Q: What surface of the target does this binder cover?

A: The target is the transcriptional regulator MraZ from an Actinomycetes bacterium. The binder, a helical minibinder of 84 residues, covers its N-terminal segment, neighboring strands and a helical stretch near its C-terminus. Every structure and outcome here is a prediction, with no binding measurements behind it.

Q: The target sequence is: MTLFVGNYRHSIDEKGRLVLPSRFRTPFEGAGYIAPYEMNVVGIWTVENFERDYEKRFARLHESVEYDERFRNTNFHTYQIEIDKQGRFLLNPQLREMFGLDGEVVFAGNGDHIEVWTPDAYASSIEANVSIFAKTIA

The starting binder is: DEDEELAKQVMEVIRKEFKKLKKIAEKYPKSKEMRELAEQLEKFFKAVEKQFEDGEDQNKDDALFNFQQLQKLKDQILRVAAAQ

Co-folded model of the target and the binder:
């Protein structure tokens, strides 16, 4: 399983493309999947990692109506991306509009996937982590 | 600079926890699941340490994001160890 760690900042270009951070490129081999991840972030997976994640999510089908609806909605907004030799890929316009991805983004490696955040959403999510850290060192 | 100092504190906690978790994982060398988690922990730590050492201004948000990732690995390692 490929592991993604590290945080990088890039901007969406005039053609709607992002550059995948160079440290993240090799495992993709020119292709990957992009989809909503949880409530407020876009996720990017290698083909292998996406298939493993899909199997886990599929195994949970019918645990609740709410889960089934989210599973279906995520699948509807899942796209394969092609990543060129410079690491560029087209950010699907529907995902771009849905998540307000414009200008600068934060790529954050989070285990088996990469997350794409607006800077504001990233900063807000980190404020919640401050209290967890403070408790750990107390 | 306050943010830089916090990022350094977070990184130091990550180093300390990495060392503890590595020792725990080494106690269970016959567990395939533990060996995989130990490999993930090593890869995680190397990547975080390299990013921090590469002369980046110490961004507290990135450090705290990495700390959260470490807590997830910690929980997995402790859960596997308890099942042994």
């Amino acid at each position: 399983m490929t592991l993604f760690v590290g945080n990088y900042r890039h901007s969406i270009d005039e053609k709607g493309r992002l550059v995948l951070p160079s440290r993240f490129r090799t495992p993709f081999e020119g292709a990957g999947y992009i989809a909503p991840y949880e409530m407020n972030v876009v996720g990017i997976w290698t083909v292998e990692n996406f298939e493993r994640d899909y199997e886990k999510r599929f195994a949970r089908l019918h645990e609740s109506v709410e889960y089934d609806e989210r599973f279906r909605n995520t699948n509807f907004h899942t796209y394969q991306i092609e990543i060129d030799k410079q690491g560029r890929f087209l950010l699907n316009p529907q995902l771009r509009e849905m998540f307000g991805l414009d200008g600068e983004v934060v790529f954050a490696g989070n285990g088996d996937h990469i997350e794409v955040w607006t800077p504001d959403a990233y900063a807000s999510s980190i404020e919640a982590n401050v209290s967890i850290f403070a408790k750990t060192i107390a | 600079d306050e943010d830089e100092e916090l990022a350094k504190q977070v990184m130091e906690v990550i180093r300390k926890e990495f060392k503890k978790l590595k020792k725990i994982a080494e106690k269970y060398p016959k567990s395939k699941e533990m060996r995989e988690l130990a490999e993930q922990l090593e890869k995680f730590f190397k990547a975080v340490e390299k990013q921090f050492e590469d002369g980046e201004d110490q961004n507290k948000d990135d450090a705290l994001f990495n700390f959260q990732q470490l807590q997830k690995l910690k929980d997995q390692i402790l859960r596997v160890a308890a099942a042994q």

What happens in the first trial, with D62T and Q68K?

A: Binder Asp62 lies against target Asn7, forms a salt bridge with Arg9 and hydrogen-bonds to Tyr122, while binder Gln68 hydrogen-bonds to target Asn129. Predicted affinity is far lower than for the start, which remains the working design. No reliable pose emerges. Losing the aspartate's polar contacts may matter, but neither mutation is isolated.

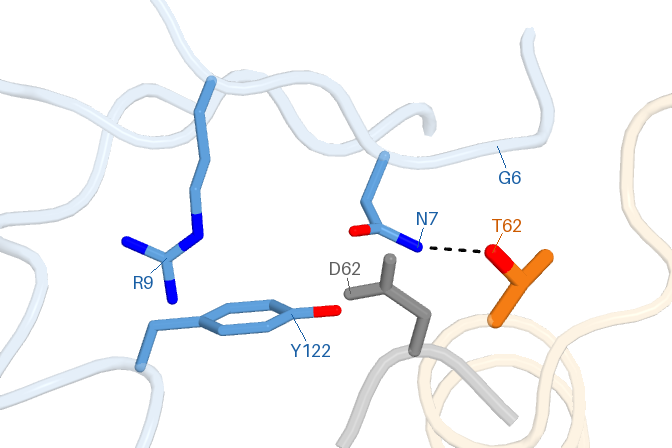
D62T near target Asn7, Arg9 and Tyr122, with the old side chain gray, the new one orange and target residues blue. Each close-up shows one of several predicted models, with close polar atoms joined by dashes; some don't hold up in repeat predictions, and the text doesn't count them.

Q: What about Q51K, F65V and Q69E?

A: Binder Gln51 and Gln69 hydrogen-bond to the target backbone at Asn7 and Gly109, respectively. Binder Phe65 rests on target Ala108, Asn110, Tyr122 and Ile126. The variant ranks far lower and cannot be placed with confidence. It plausibly sacrifices both backbone bonding and aromatic packing.

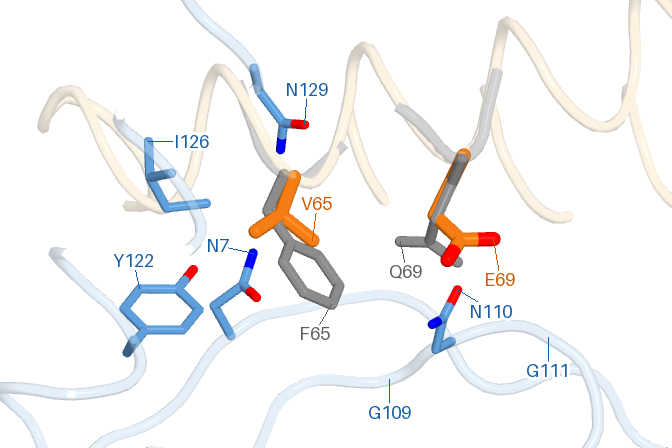
F65V and Q69E, overlaid on the earlier pose, near target Gly109, Asn110 and Tyr122.

Q: And V10I with Q69K?

A: Binder Val10 touches target Phe133, and binder Gln69 meets target Gly109 and Asn110. Predicted affinity is much lower. The pose is uncertain, so contacts cannot explain the loss.

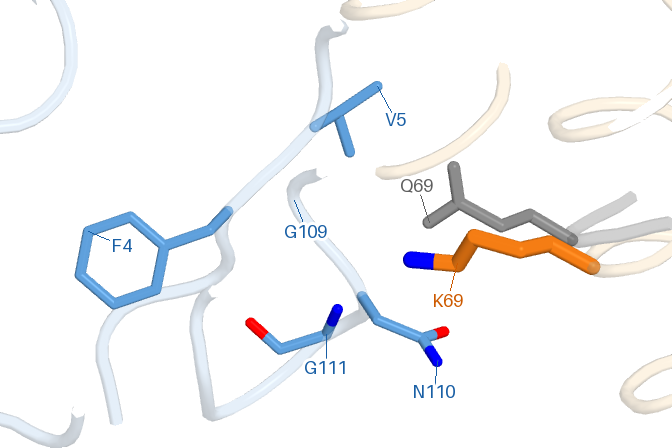
Q69K near target Gly109, Asn110 and Gly111.

Q: How do A47R and Q51L fare?

A: In the binder's second helix, Ala47 sits against target Val5, and Gln51 bonds to the backbone of target Asn7. This pair ranks far lower, without a dependable pose. A long, charged arginine may suit that nonpolar spot poorly, and leucine's side chain cannot hydrogen-bond.

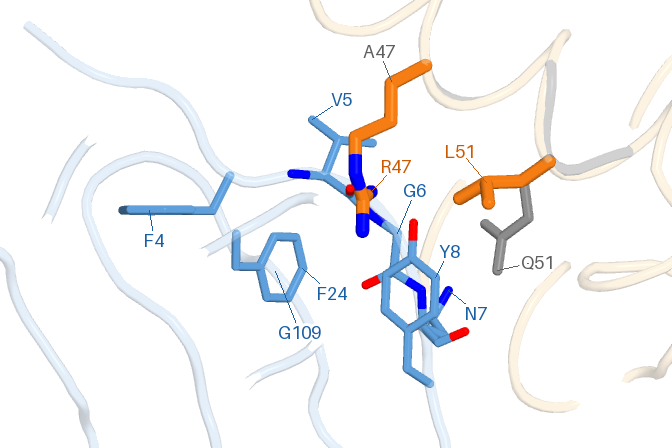
A47R and Q51L, overlaid on the earlier pose, near target Val5 and Asn7.

Q: What comes of F65V with Q68Y?

A: Binder Phe65 covers the patch around target Tyr122, and binder Gln68 bonds to target Asn129. Predicted affinity is far lower, and the binding geometry is unresolved. Valine may be too small to replace the ring, though it never appears alone.

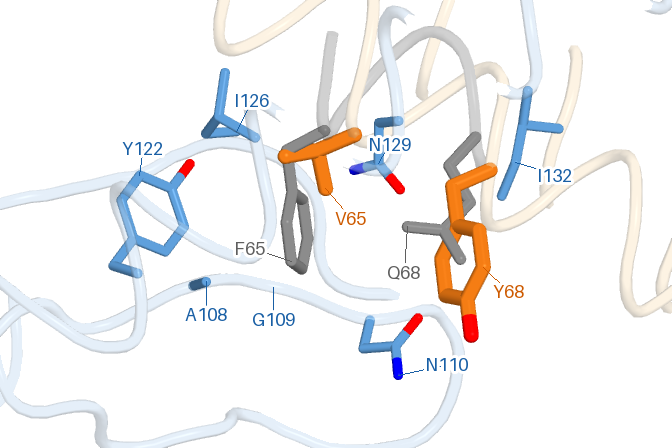
F65V and Q68Y near target Tyr122, Ile126 and Asn129.

Q: And Q40L with L64E?

A: Binder Gln40 grazes target Leu3, while binder Leu64 nestles among target Ile126, Asn129, Val130 and Phe133. The result ranks far lower, with no trustworthy pose. Burying a carboxylate in that largely hydrophobic patch would probably be costly.

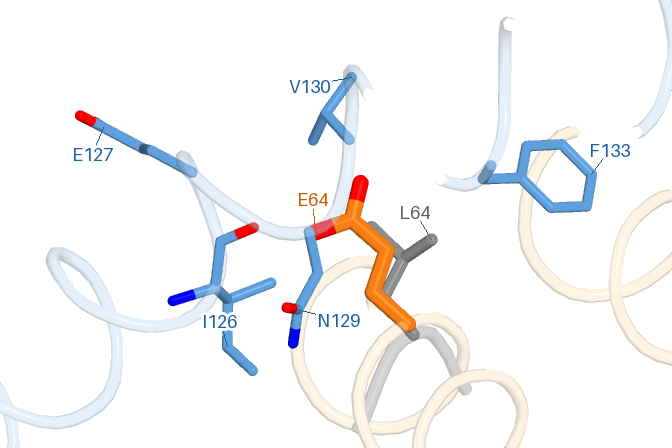
L64E, overlaid on the earlier pose, near target Ile126, Val130 and Phe133.

Q: What do K43E, Q68K and Q69Y do?

A: Binder Lys43 skims target Leu3, and binder Gln68 and Gln69 bond to target Asn129 and Gly109, respectively. Predicted affinity is higher, and all three mutations enter the working design. Binder Tyr69 lies against target Leu3, Asn110 and Gly111, binder Lys68 touches target Asn129 without the hydrogen bond, and binder Glu43 stays marginal. Binder Asp54 loses its salt bridge to target Arg23. The tyrosine's broader packing may outweigh the lost bonds, although the credit cannot be separated.

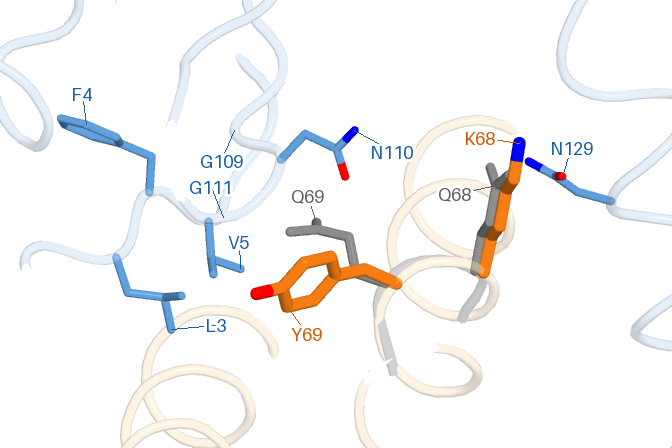
Q69Y and Q68K near target Leu3, Asn110, Gly111 and Asn129.

Q: How about A47L and G55D?

A: Binder Ala47 touches target Val5, while Gly55, in a binder loop, has no lasting contact. This variant ranks higher and becomes the working design. Binder Leu47 reaches target Leu3 as well as Val5, and binder Asp55 remains unengaged. Binder Asp61 and Asp62 gain hydrogen bonds to target Tyr122 and the Asn7 backbone, respectively. Fuller coverage of the nonpolar N-terminal segment is a likely contributor.

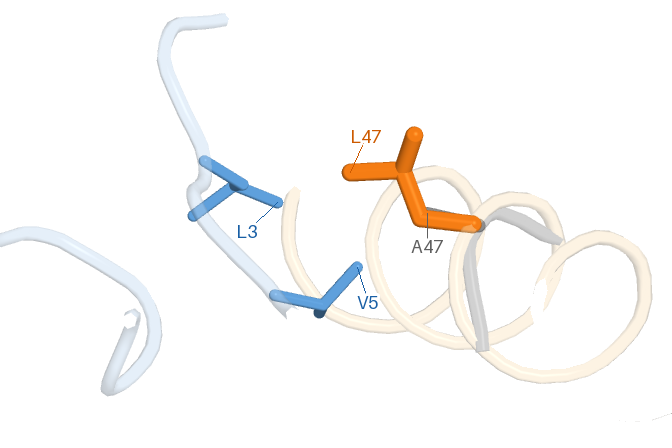
A47L near target Leu3 and Val5, with the old binder overlaid on the new pose.

Q: What follows from L6E and F65H?

A: Binder Leu6 contacts target Phe133, and binder Phe65 now also reaches target Trp117. Predicted affinity is far lower. Binder Glu6 makes no steady contact. Binder His65 hydrogen-bonds to target Glu115 but gives up Asn110, Trp117 and Ile126, and the bonds just gained by binder Asp61 and Asp62 disappear. The new polar contact apparently cannot repay these losses.

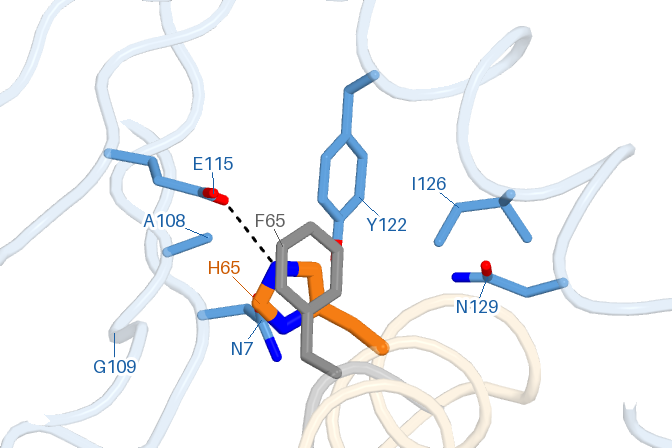
F65H near target Ala108, Glu115 and Tyr122.

Q: And L6T with Q9L?

A: Leu6 and Gln9, in the binder's first helix, both touch target Phe133. The pair ranks lower. Binder Leu9 keeps that contact but Thr6 does not, suggesting that threonine is too short.

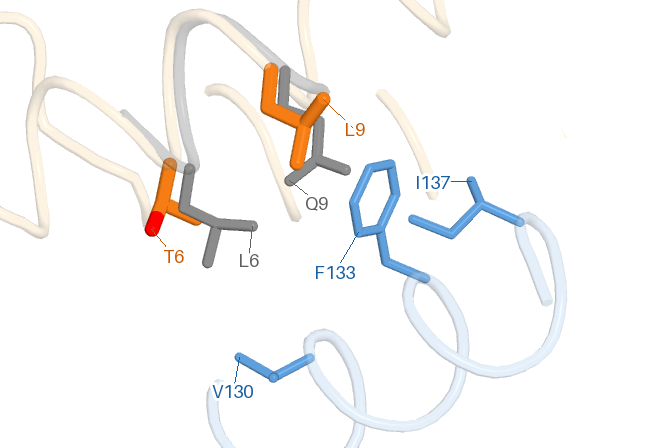
Q9L and L6T near target Val130, Phe133 and Ile137.

Q: What about L6Y and E43W?

A: Binder Leu6 leans on target Phe133, and binder Glu43 only brushes target Leu3. Predicted affinity is much lower, with no convincing pose. Either large ring might crowd the interface, but that is conjecture.

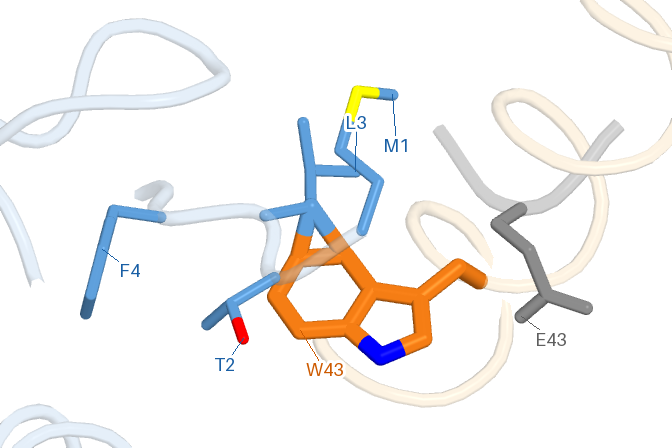
E43W near target Met1 and Leu3.

Q: How does the trial with D62H and F65I go?

A: Binder Asp62 touches target Gly6 and bonds to the backbone and side chain of target Asn7. Binder Phe65 spans the target's strands and helix. This one ranks lower. Binder His62 loses the backbone bond, and binder Ile65 loses target Ala108 and Trp117. Each seems only a partial substitute.

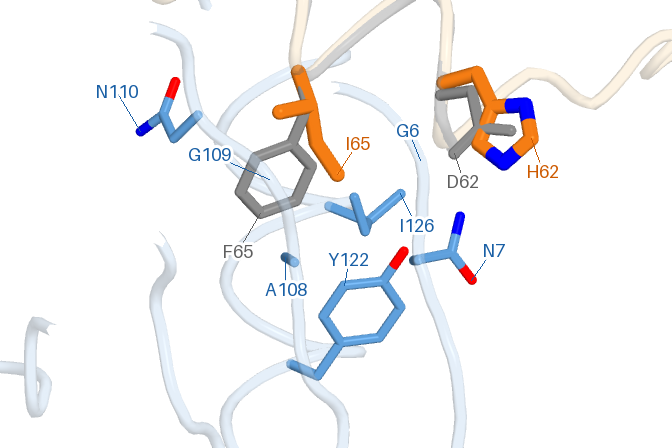
F65I and D62H near target Asn7, Ala108 and Tyr122.

Q: And D61E with L64W?

A: Binder Asp61 bonds to target Tyr122 and touches Ile126, while binder Leu64 meets target Asn129, Val130 and Phe133. Predicted affinity is far lower. Binder Glu61 keeps the packing but loses the bond. Binder Trp64 adds target Ile126, yet binder Gln9 parts from target Phe133. The larger side chains may disturb a close fit.

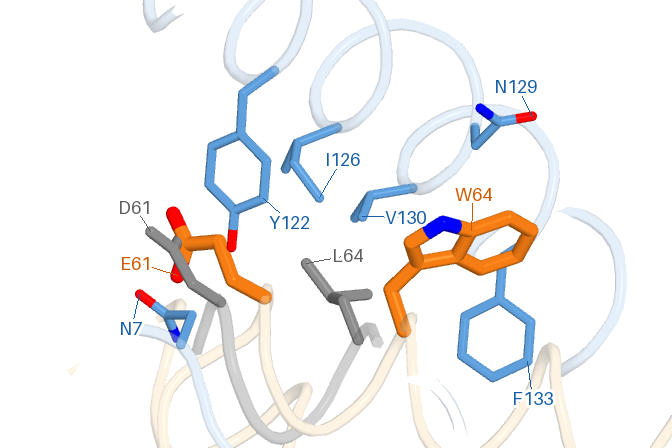
L64W and D61E near target Tyr122, Ile126 and Phe133.

Q: What happens with L6Y, F44M and L64I?

A: Binder Leu6 and Leu64 both contact target Phe133, and binder Phe44 rests on target Val5. The combination ranks far lower and has no reliable placement. Both trials containing L6Y end this way, which casts suspicion on it without isolating it.

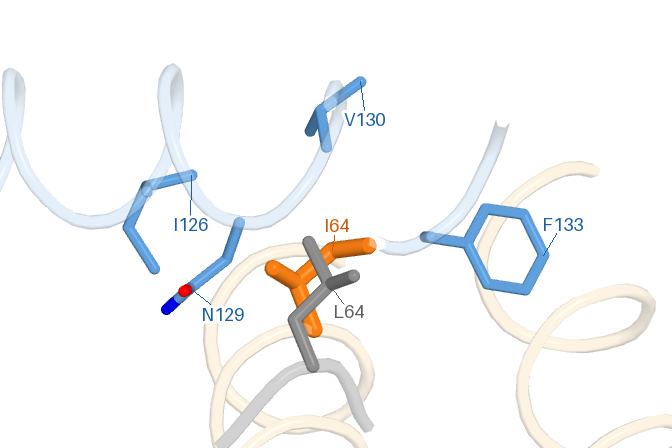
L64I near target Asn129, Val130 and Phe133.

Q: And Q9H with F67Y?

A: Binder Gln9 touches target Phe133, and binder Phe67 touches target Phe133 and Thr136. Predicted affinity is much lower. Both replacements keep those partners, while binder Asp61 loses its bond to target Tyr122. The contacts hardly explain so large a drop.

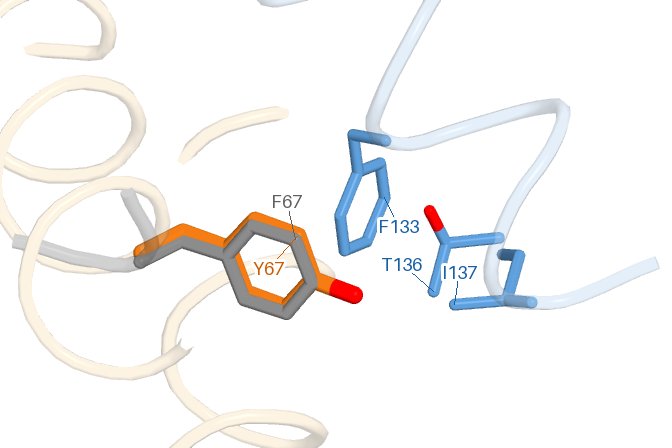
F67Y near target Phe133, Thr136 and Ile137.

Q: What of L6F, E43R and Q51S?

A: Binder Leu6 meets target Phe133, binder Glu43 grazes target Leu3, and binder Gln51 now lies against target Val5. The variant ranks lower. Binder Phe6 keeps its partner, and binder Arg43 bonds to the backbone of target Met1. However, binder Ser51 scarcely reaches target Val5, and binder Asp61 loses its bond to target Tyr122. Those losses may outweigh the gain.

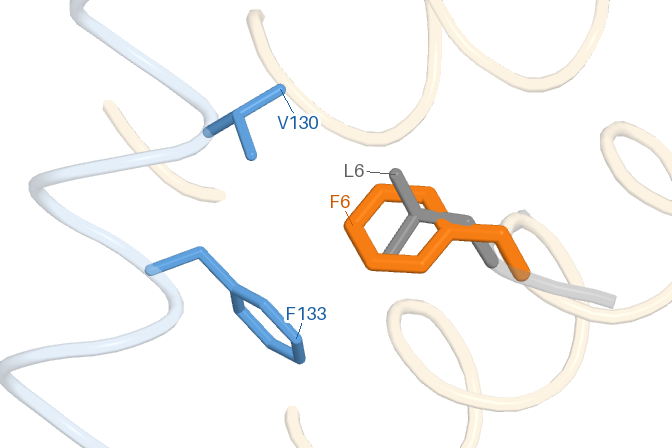
L6F near target Val130 and Phe133.

Q: How do N59Y and D62Y compare?

A: Asn59, in a binder loop, brushes target Asn7, to which binder Asp62 hydrogen-bonds. Predicted affinity is far lower. Binder Tyr59 finds no steady partner, binder Tyr62 covers target Gly6 and Asn7 without bonding, and binder Leu47 loses target Val5. Bulk seems a poor replacement for hydrogen bonding here.

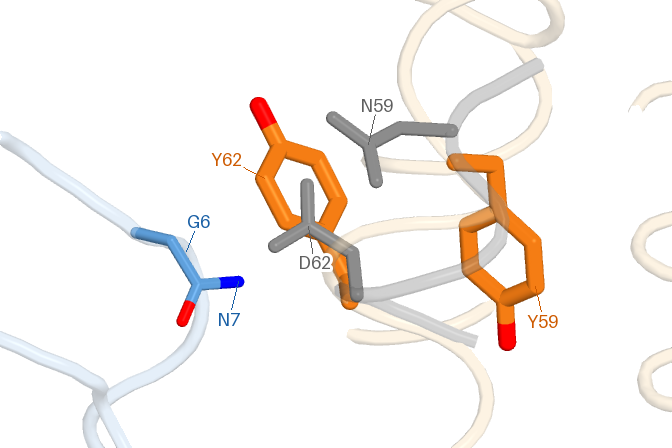
D62Y and N59Y near target Gly6 and Asn7.

Q: And Q40I with Q76E?

A: Binder Gln40 lightly touches target Leu3 and Arg52, and binder Gln76 just reaches target Lys56. This pair ranks higher and joins the working design. Binder Ile40 settles against target Met1 and Leu3, while binder Glu76 forms a salt bridge with target Lys56. Added nonpolar packing, charge pairing or both could be responsible.

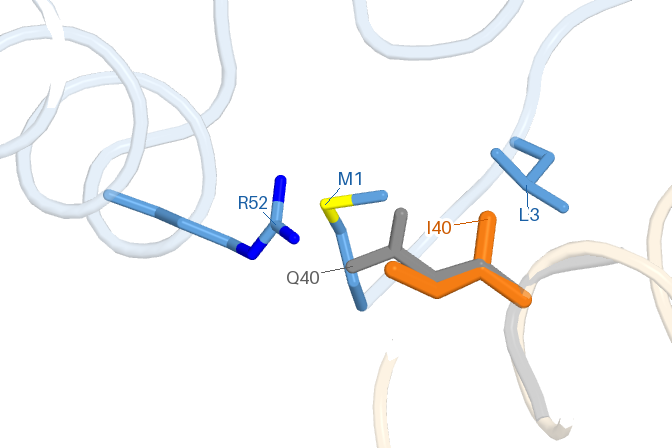
Q40I near target Met1, Leu3 and Arg52.

Q: Which design is best overall?

A: The one carrying Q40I, K43E, A47L, G55D, Q68K, Q69Y and Q76E. It ranks far higher than the start, and its interface is predicted with confidence.

Its sequence is: DEDEELAKQVMEVIRKEFKKLKKIAEKYPKSKEMRELAEILEEFFKLVEKQFEDDEDQNKDDALFNFKYLQKLKDEILRVAAAQ

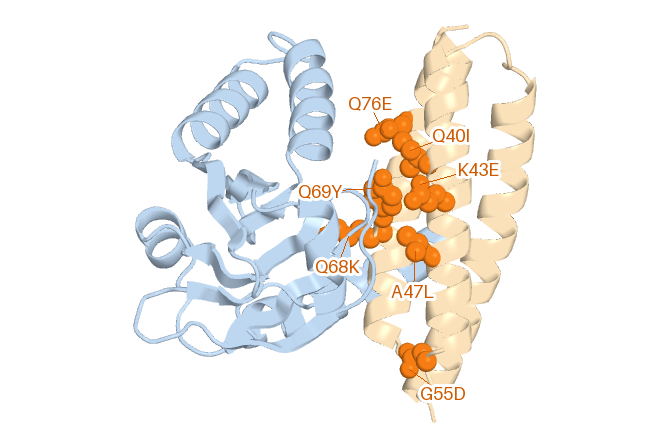
The final complex, with the target pale blue, the binder pale orange and side chains that differ from the start as orange spheres.

Q: What does this target want from a binder?

A: The predictions favor nonpolar coverage of target Met1, Leu3 and Val5, supplied by binder Ile40, Phe44, Leu47 and the ring of Tyr69. Around target Phe133, they favor closely fitting hydrophobic side chains: binder Leu6, Val10, Val13, Leu64 and Phe67. Binder Phe65 links the target's strands and helix, and every variant replacing it ranks lower.

The favored polar contacts use short carboxylates, binder Asp61 and Asp62, against target Tyr122 and Asn7. Binder Lys72 and Glu76 add complementary charges for target Asp112 and Lys56.

Because the mutations come in groups, single-position lessons remain inferences. Still, the predictions argue against polar or aromatic replacements at binder position 6, charge or extra bulk at 64, smaller side chains at 65, and giving up the aspartates at 61 and 62.